# Designing a minibinder for SsrA-binding protein

The target is SsrA-binding protein, with this sequence: MKNDVLIKNRKARHDYELLETFTAGLKLQGTEIKSIRQGKANLADSYCYFEGEELFVKNMHIAEYDHGNIFNHDPLRERKLLLSRRELDKLQKKLKDQGLTIVTLRLYINDRGWAKLDIALAKGKKQHDKRDTLKEKQQKRDMDRAKASY

The starting design is this minibinder: GLSEEEIEDIIFKAGLEIIEELYANGEYELALRFVAVLAKNSKTYSDDYIAYLESAPADNRELVAELRELLQ

Folding the sequences together gives this model.
Amino acid sequence: MKNDVLIKNRKARHDYELLETFTAGLKLQGTEIKSIRQGKANLADSYCYFEGEELFVKNMHIAEYDHGNIFNHDPLRERKLLLSRRELDKLQKKLKDQGLTIVTLRLYINDRGWAKLDIALAKGKKQHDKRDTLKEKQQKRDMDRAKASY
Amino acid sequence: GLSEEEIEDIIFKAGLEIIEELYANGEYELALRFVAVLAKNSKTYSDDYIAYLESAPADNRELVAELRELLQ
């Protein structure tokens, strides 16, 4: 079976400047991976935080699996992320500096069938910076239109 | 060279990939044995190895139960 599932956090690049990315494994329940394979997850407003020395993702919605009965999962439960100690220490150290956060980028099924979450160390954009980003997108569309006219 | 912690980090990253590959090839019993060895030899990552096997894409409930008995 081809695993084409890719669920993106479309707000991440709009709201944040991305500094460094990491790929994490996830501690999942069996019904959760089934829902992810159906594309029934949402990363909007999700973020990562440390509880002690462990990293978790919060507000990552994975819909209940239709055939899961009473053993289904809580769609908004917090989920432990699996990274090396070196990666976790780097993230935790960086989070002590200057208002950084960890945002989600995409949730996908890899070529071996396992769910992975790409996350990023990120800095929030001010309202001014968001306007500049929209302006860049408009300018790129205008340039692309001009190329097509010539 | 490498410190014991640096070696364990390398083993952890490689170990997860090997677990994934074994499962993708249908080698579930070998994956169980591999996880048991990894978990016994790493206090840092023991719970992470077990959690990863529990998150496997194929039905593995019998294997996970066997793993937990072996590690008690």

Every structure here comes from a computer model, and every effect on binding is predicted from those modeled interfaces rather than measured.

## Helix 3 beside the target's Trp114

Given Y52H, predicted binding to the target rises. In the binder's third helix, Tyr52 lies against the target's Leu82 and Trp114 and hydrogen-bonds to Lys116. His52 keeps the packing and gives up the Lys116 bond, but it hydrogen-bonds to Trp114, including through its own backbone. The smaller ring may let the helix settle more snugly there. This variant becomes the current lead.

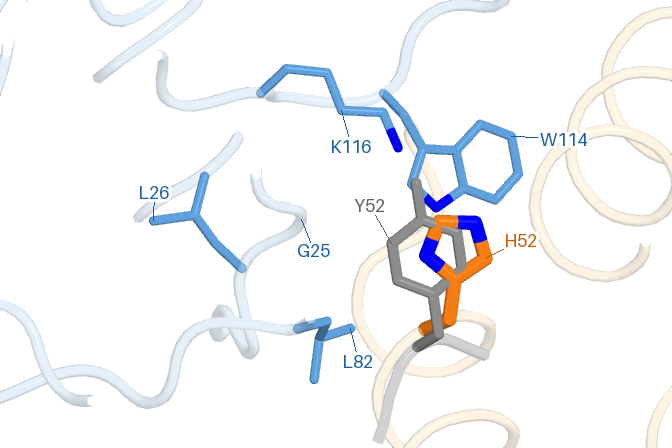
Y52H, with the old side chain in gray, the new one in orange and target residues, including Leu82, Trp114 and Lys116, in blue. In every panel, a dashed line is a polar contact in that particular model; some don't hold up in repeat predictions, and the text doesn't count them.

## Helix 1 facing the target's Arg112

With E17D, the computed affinity stays about where it was. Glu17, in the binder's first helix, only grazes the target's Arg112, while the shorter Asp17 forms a salt bridge with it. Exposed charge pairs compete with water and often add little, which may be the case here. The lead keeps Glu17.

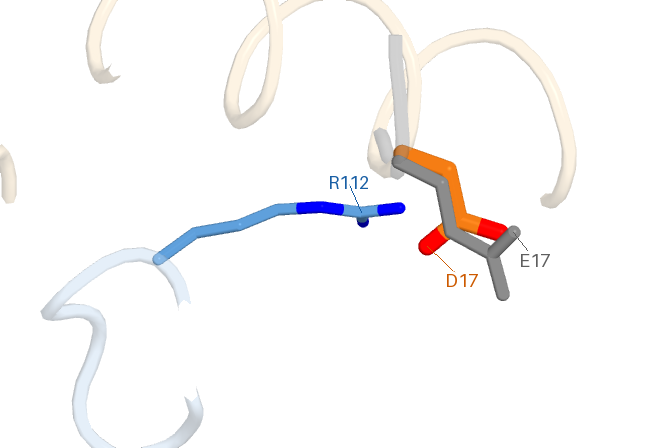
E17D beside the target's Arg112.

The next variant models E20H, and it appears to impair binding severely. The binder's Glu20 hydrogen-bonds to the target's Asn110, rests against Arg112 and Trp114, and forms salt bridges with Arg112 and Lys116. With histidine, the model finds no reliable way to dock the binder, so there are no new contacts to compare. A mostly neutral ring is probably a poor substitute for a carboxylate between positive charges. Glu20 stays.

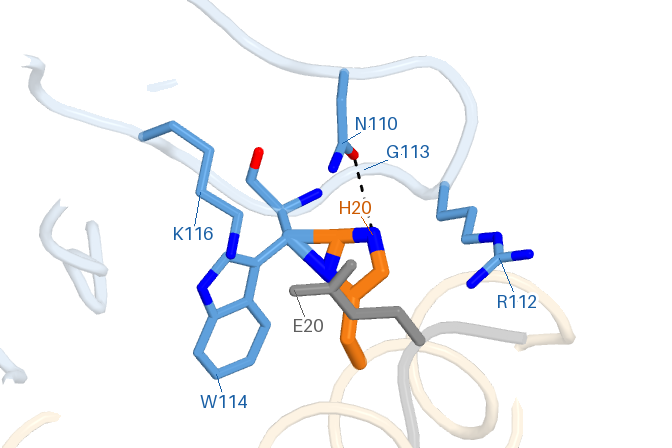
E20H among the target's Asn110, Arg112, Trp114 and Lys116.

Against the current lead, A24G is predicted to leave binding essentially unchanged. One turn further along helix 1, Ala24 touches the target's Arg112 with its methyl group, and glycine makes no lasting contact. That touch seems dispensable, but removing it gains nothing, so the alanine remains.

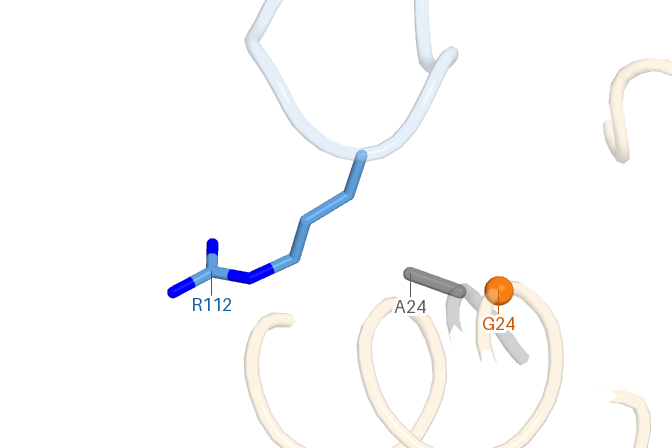
A24G near the target's Arg112.

## Helix 3 near the target's Lys27

Modeled binding drops with A51M. The binder's Ala51 sits against the target's Lys27, and methionine extends that contact to Lys80 and Leu82. Touching more of the target evidently need not help. The long, flexible side chain may crowd the spot where the binder's Asp48 pairs with Lys80. The swap is discarded.

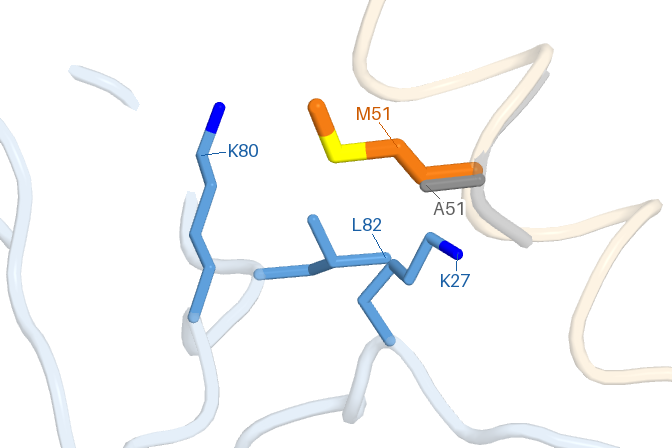
A51M with the target's Lys27, Lys80 and Leu82.

## The middle of helix 1

With E17P, the expected affinity holds roughly steady. Pro17 brushes the target's Arg112 as lightly as Glu17 does. Proline usually strains a helix, so the model's tolerance deserves some caution, but the result suggests that the charge at this position matters little. The lead is unchanged.

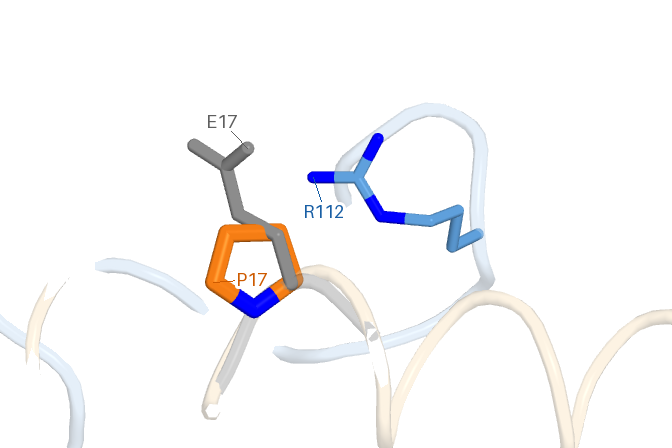
E17P next to the target's Arg112.

Modeling E20D points to a large loss of binding. Asp20 still lies against the target's Arg112 and Trp114 and gains a hydrogen bond to Trp114, but Glu20's bond to Asn110 and its salt bridges with Arg112 and Lys116 disappear. Elsewhere, the binder's Ala24 loses touch with Arg112, and its Glu6 pairs with the target's Arg86.

Aspartate has the same charge as glutamate on a side chain one carbon shorter, so reach appears to matter as well as charge. The lead keeps Glu20.

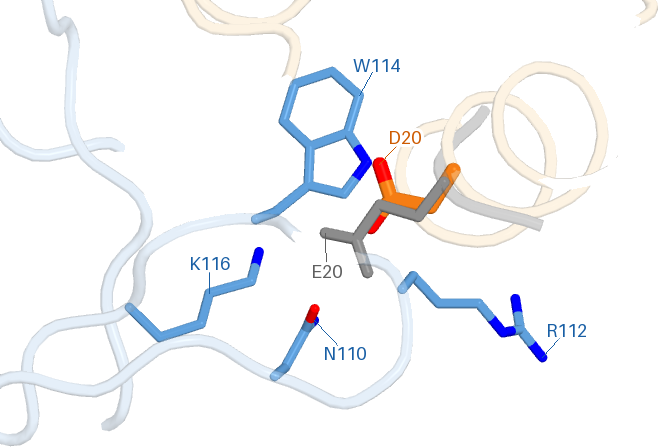
E20D with the target's Asn110, Arg112, Trp114 and Lys116.

## Helix 3 and the loop that follows

Compared with the current lead, L53F is predicted to make a better binder. Neither leucine nor phenylalanine at this helix 3 position stays in contact with the target, so the contacts do not explain the gain. The larger ring might improve the binder's own packing and steady the neighboring His52. The current lead now carries Y52H+L53F.

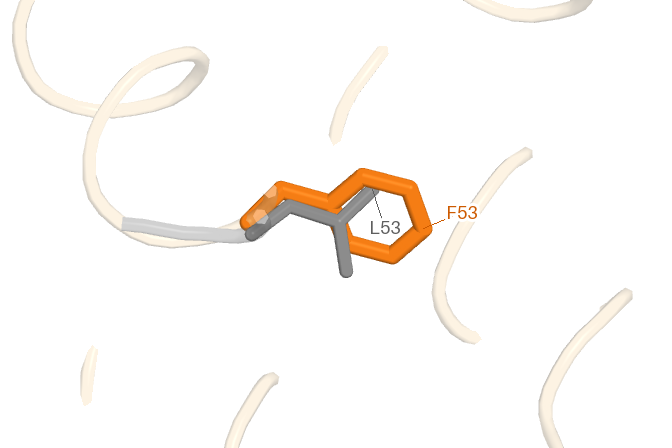
L53F, with no target residue close enough to be drawn.

Given N60A, computed binding falls. Position 60 lies in the loop after helix 3 and has no stable contact with the target before or after the swap. The binder's Glu21 gains a salt bridge with the target's Arg112, which hardly accounts for a decline. Asparagine often shapes turns by bonding to nearby backbone, a role alanine could not fill. Asn60 is retained.

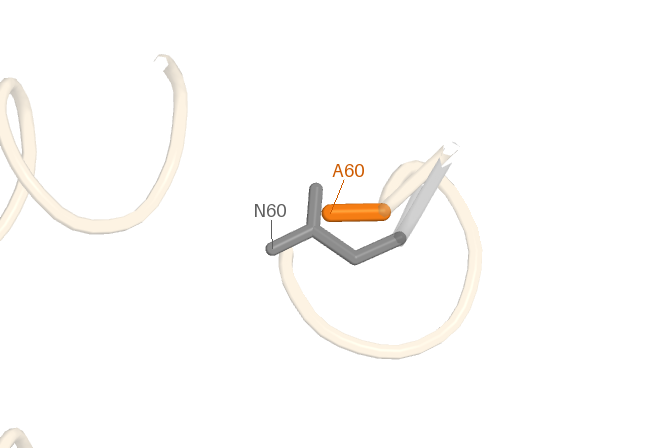
N60A, with no target residue within drawing range.

With A56L, the predicted affinity declines. Ala56, earlier in the same loop, rests on the target's Trp114, and so does leucine. The extra bulk finds no new partner and may keep the loop from lying close to the indole ring. The lead keeps its alanine.

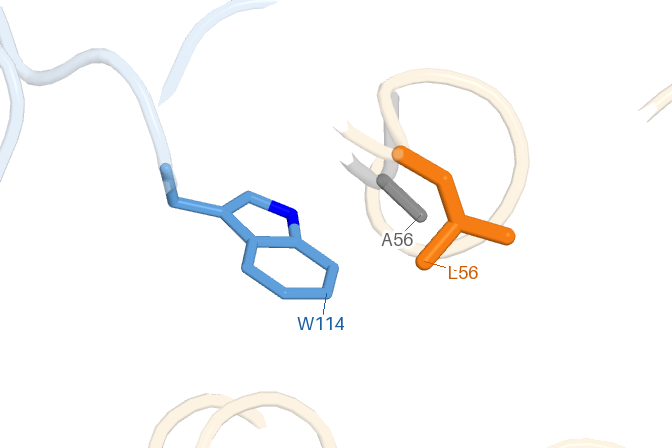
A56L against the target's Trp114.

## Around the target's Trp114

In the model, E20A appears to weaken binding. Ala20 still touches the target's Arg112 and Trp114, but it cannot reproduce Glu20's hydrogen bond to Asn110 or its salt bridges with Arg112 and Lys116. The binder's Glu17 and Glu21 both pick up salt bridges with Arg112.

Those neighbors may partly compensate, which could be why the loss is milder than with histidine or aspartate, though those were tried on an earlier lead. Glutamate stays.

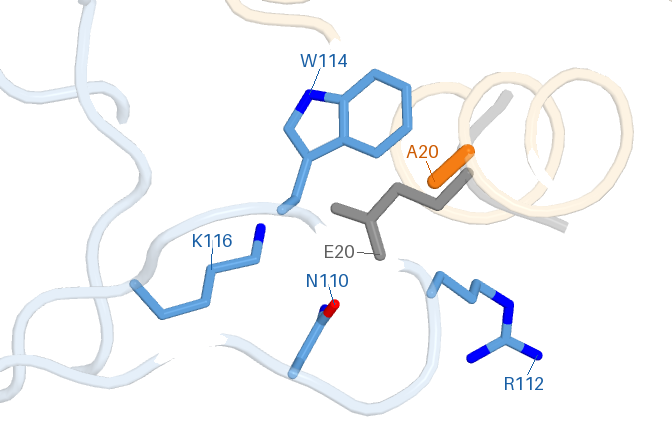
E20A facing the target's Asn110, Arg112, Trp114 and Lys116.

Set against the current lead, Y23W is predicted to bind about equally well. Tyr23 in helix 1 leans on the target's Trp114, and tryptophan does the same without reaching anything new. Either aromatic ring seems to provide enough surface, and the tyrosine is kept.

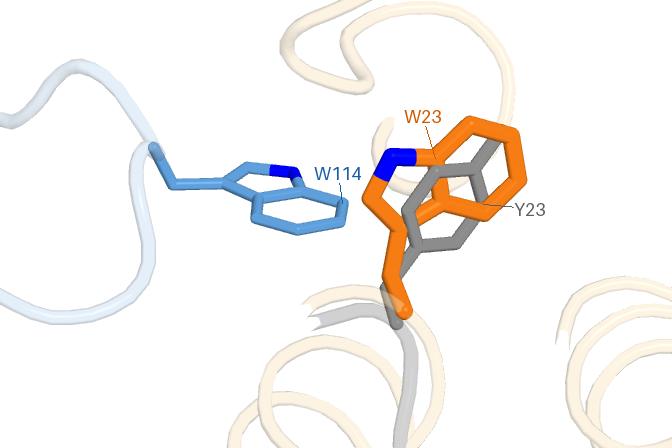
Y23W alongside the target's Trp114.

Predicted binding drops with A56R. Like the binder's Ala56, arginine contacts only the target's Trp114. Arginine can stack favorably on an indole, but no benefit shows here. Since greasy leucine and charged arginine both do worse than alanine, size is the likeliest shared problem. The swap is not carried forward.

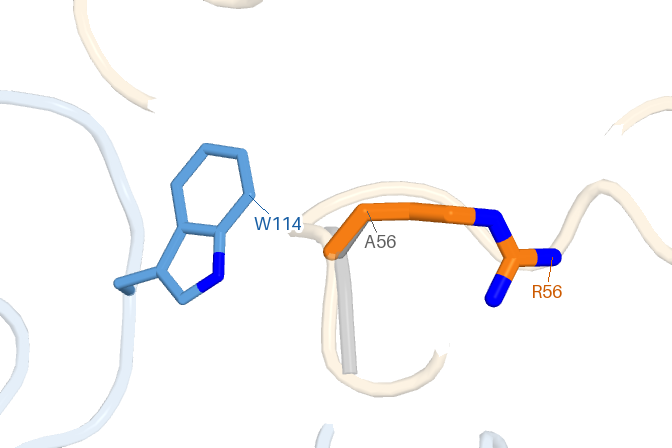
A56R beside the target's Trp114.

## Helices 4 and 2

With R61P, the modeled affinity stays near its previous level. Neither Arg61 nor Pro61 has a persistent contact with the target. The position lies at the start of the binder's fourth helix, where proline is generally easy to accommodate. The lead retains Arg61.

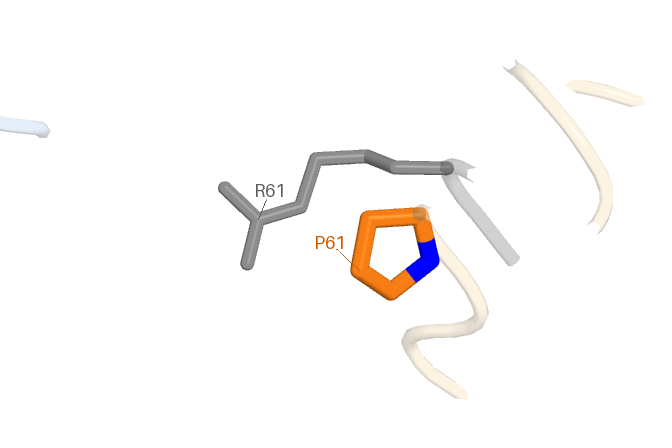
R61P, with no target residue near enough to show.

When V37A is modeled, binding appears largely unaffected. The binder's Val37, in helix 2, makes no lasting contact with the target, and neither does alanine. Any internal packing lost with the smaller side chain does not seem to disturb the interface. Valine stays.

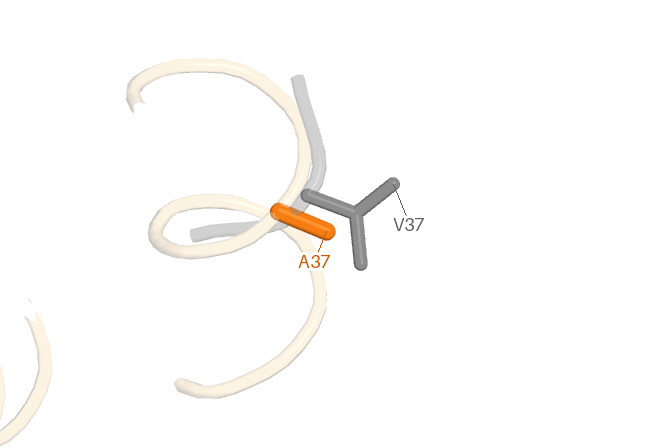
V37A, with no target residue in range to draw.

## Helix 1 along the target's Arg112 and Glu87

E17D, now tried on the lead containing Phe53, is again predicted to leave binding about the same. Asp17 once more turns a glancing contact with the target's Arg112 into a salt bridge, while the binder's Glu21 loses its contact with that arginine. The acidic residues may simply be trading a partner. The swap is not adopted.

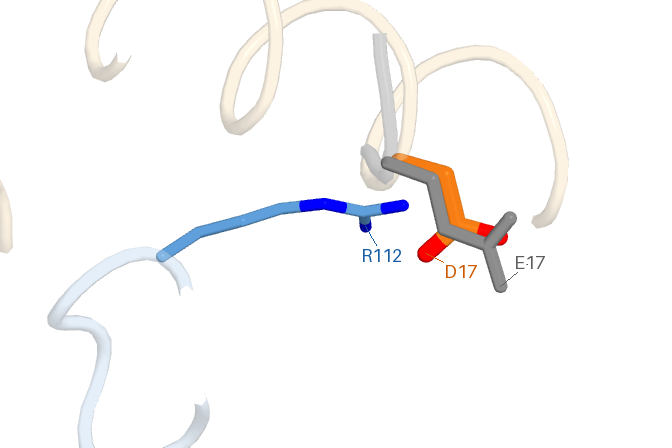
E17D and the target's Arg112.

Given K13F, computed binding falls sharply. The binder's Lys13 forms a salt bridge with the target's Glu87, whereas phenylalanine finds no stable partner. The swap removes a complementary charge and puts a hydrophobic ring near an acidic side chain, and either could contribute. The binder's Glu21 also loses touch with Arg112, but that happens with E17D at no apparent cost. Lys13 stays.

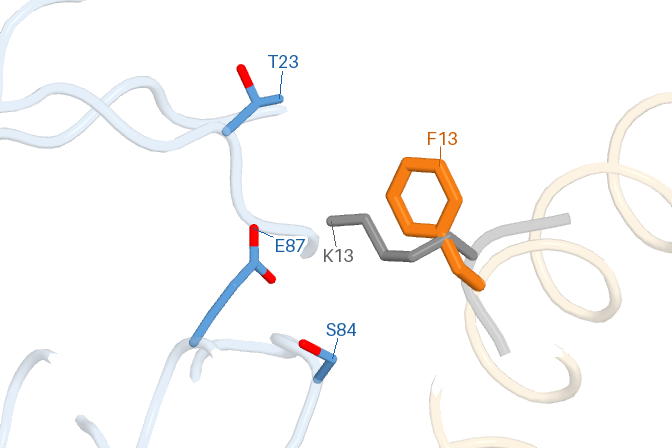
K13F with the target's Thr23, Ser84 and Glu87.

## The whole interface

The best design overall is Y52H+L53F. It is predicted to bind far better than the starting design, and its interface is modeled with confidence.

Its sequence is: GLSEEEIEDIIFKAGLEIIEELYANGEYELALRFVAVLAKNSKTYSDDYIAHFESAPADNRELVAELRELLQ

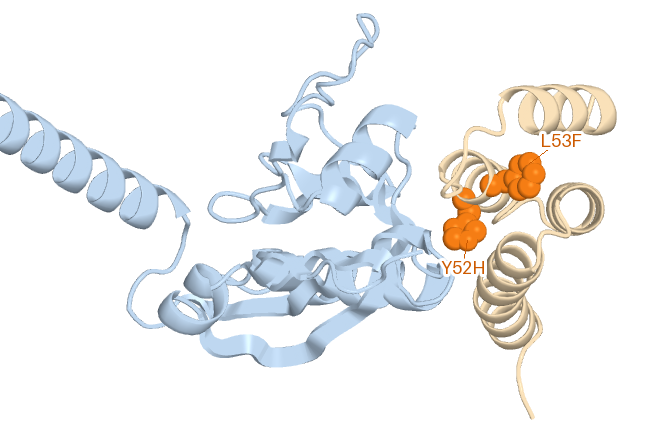
The final complex, with the target in pale blue, the binder in pale orange and the side chains changed by Y52H+L53F as orange spheres.

## What this target wants

The predictions favor well-placed charges on helix 1. Binder position 20 wants glutamate, long enough to reach the target's Asn110, Arg112 and Lys116. Position 13 favors lysine opposite the target's Glu87, though phenylalanine is the only alternative tried.

Around the target's Trp114, they favor a hydrogen-bonding histidine at binder position 52 and a small residue at 56, with either tyrosine or tryptophan at 23. Alanine is preferred to methionine at 51. Away from the target, Phe53 and Asn60 are favored, perhaps because they support the binder's shape.

Other modeled contacts go untested, including the binder's Asp9, Phe12 and Tyr45 along the target's stretch from Leu83 to Arg86, and its Asp48 against Lys80.

The predictions argue against shortening or neutralizing Glu20, making position 13 hydrophobic, and adding bulk at 51 or 56. The swaps tried at 17, 24, 37 and 61 make little difference, even when they add a salt bridge to the target's Arg112.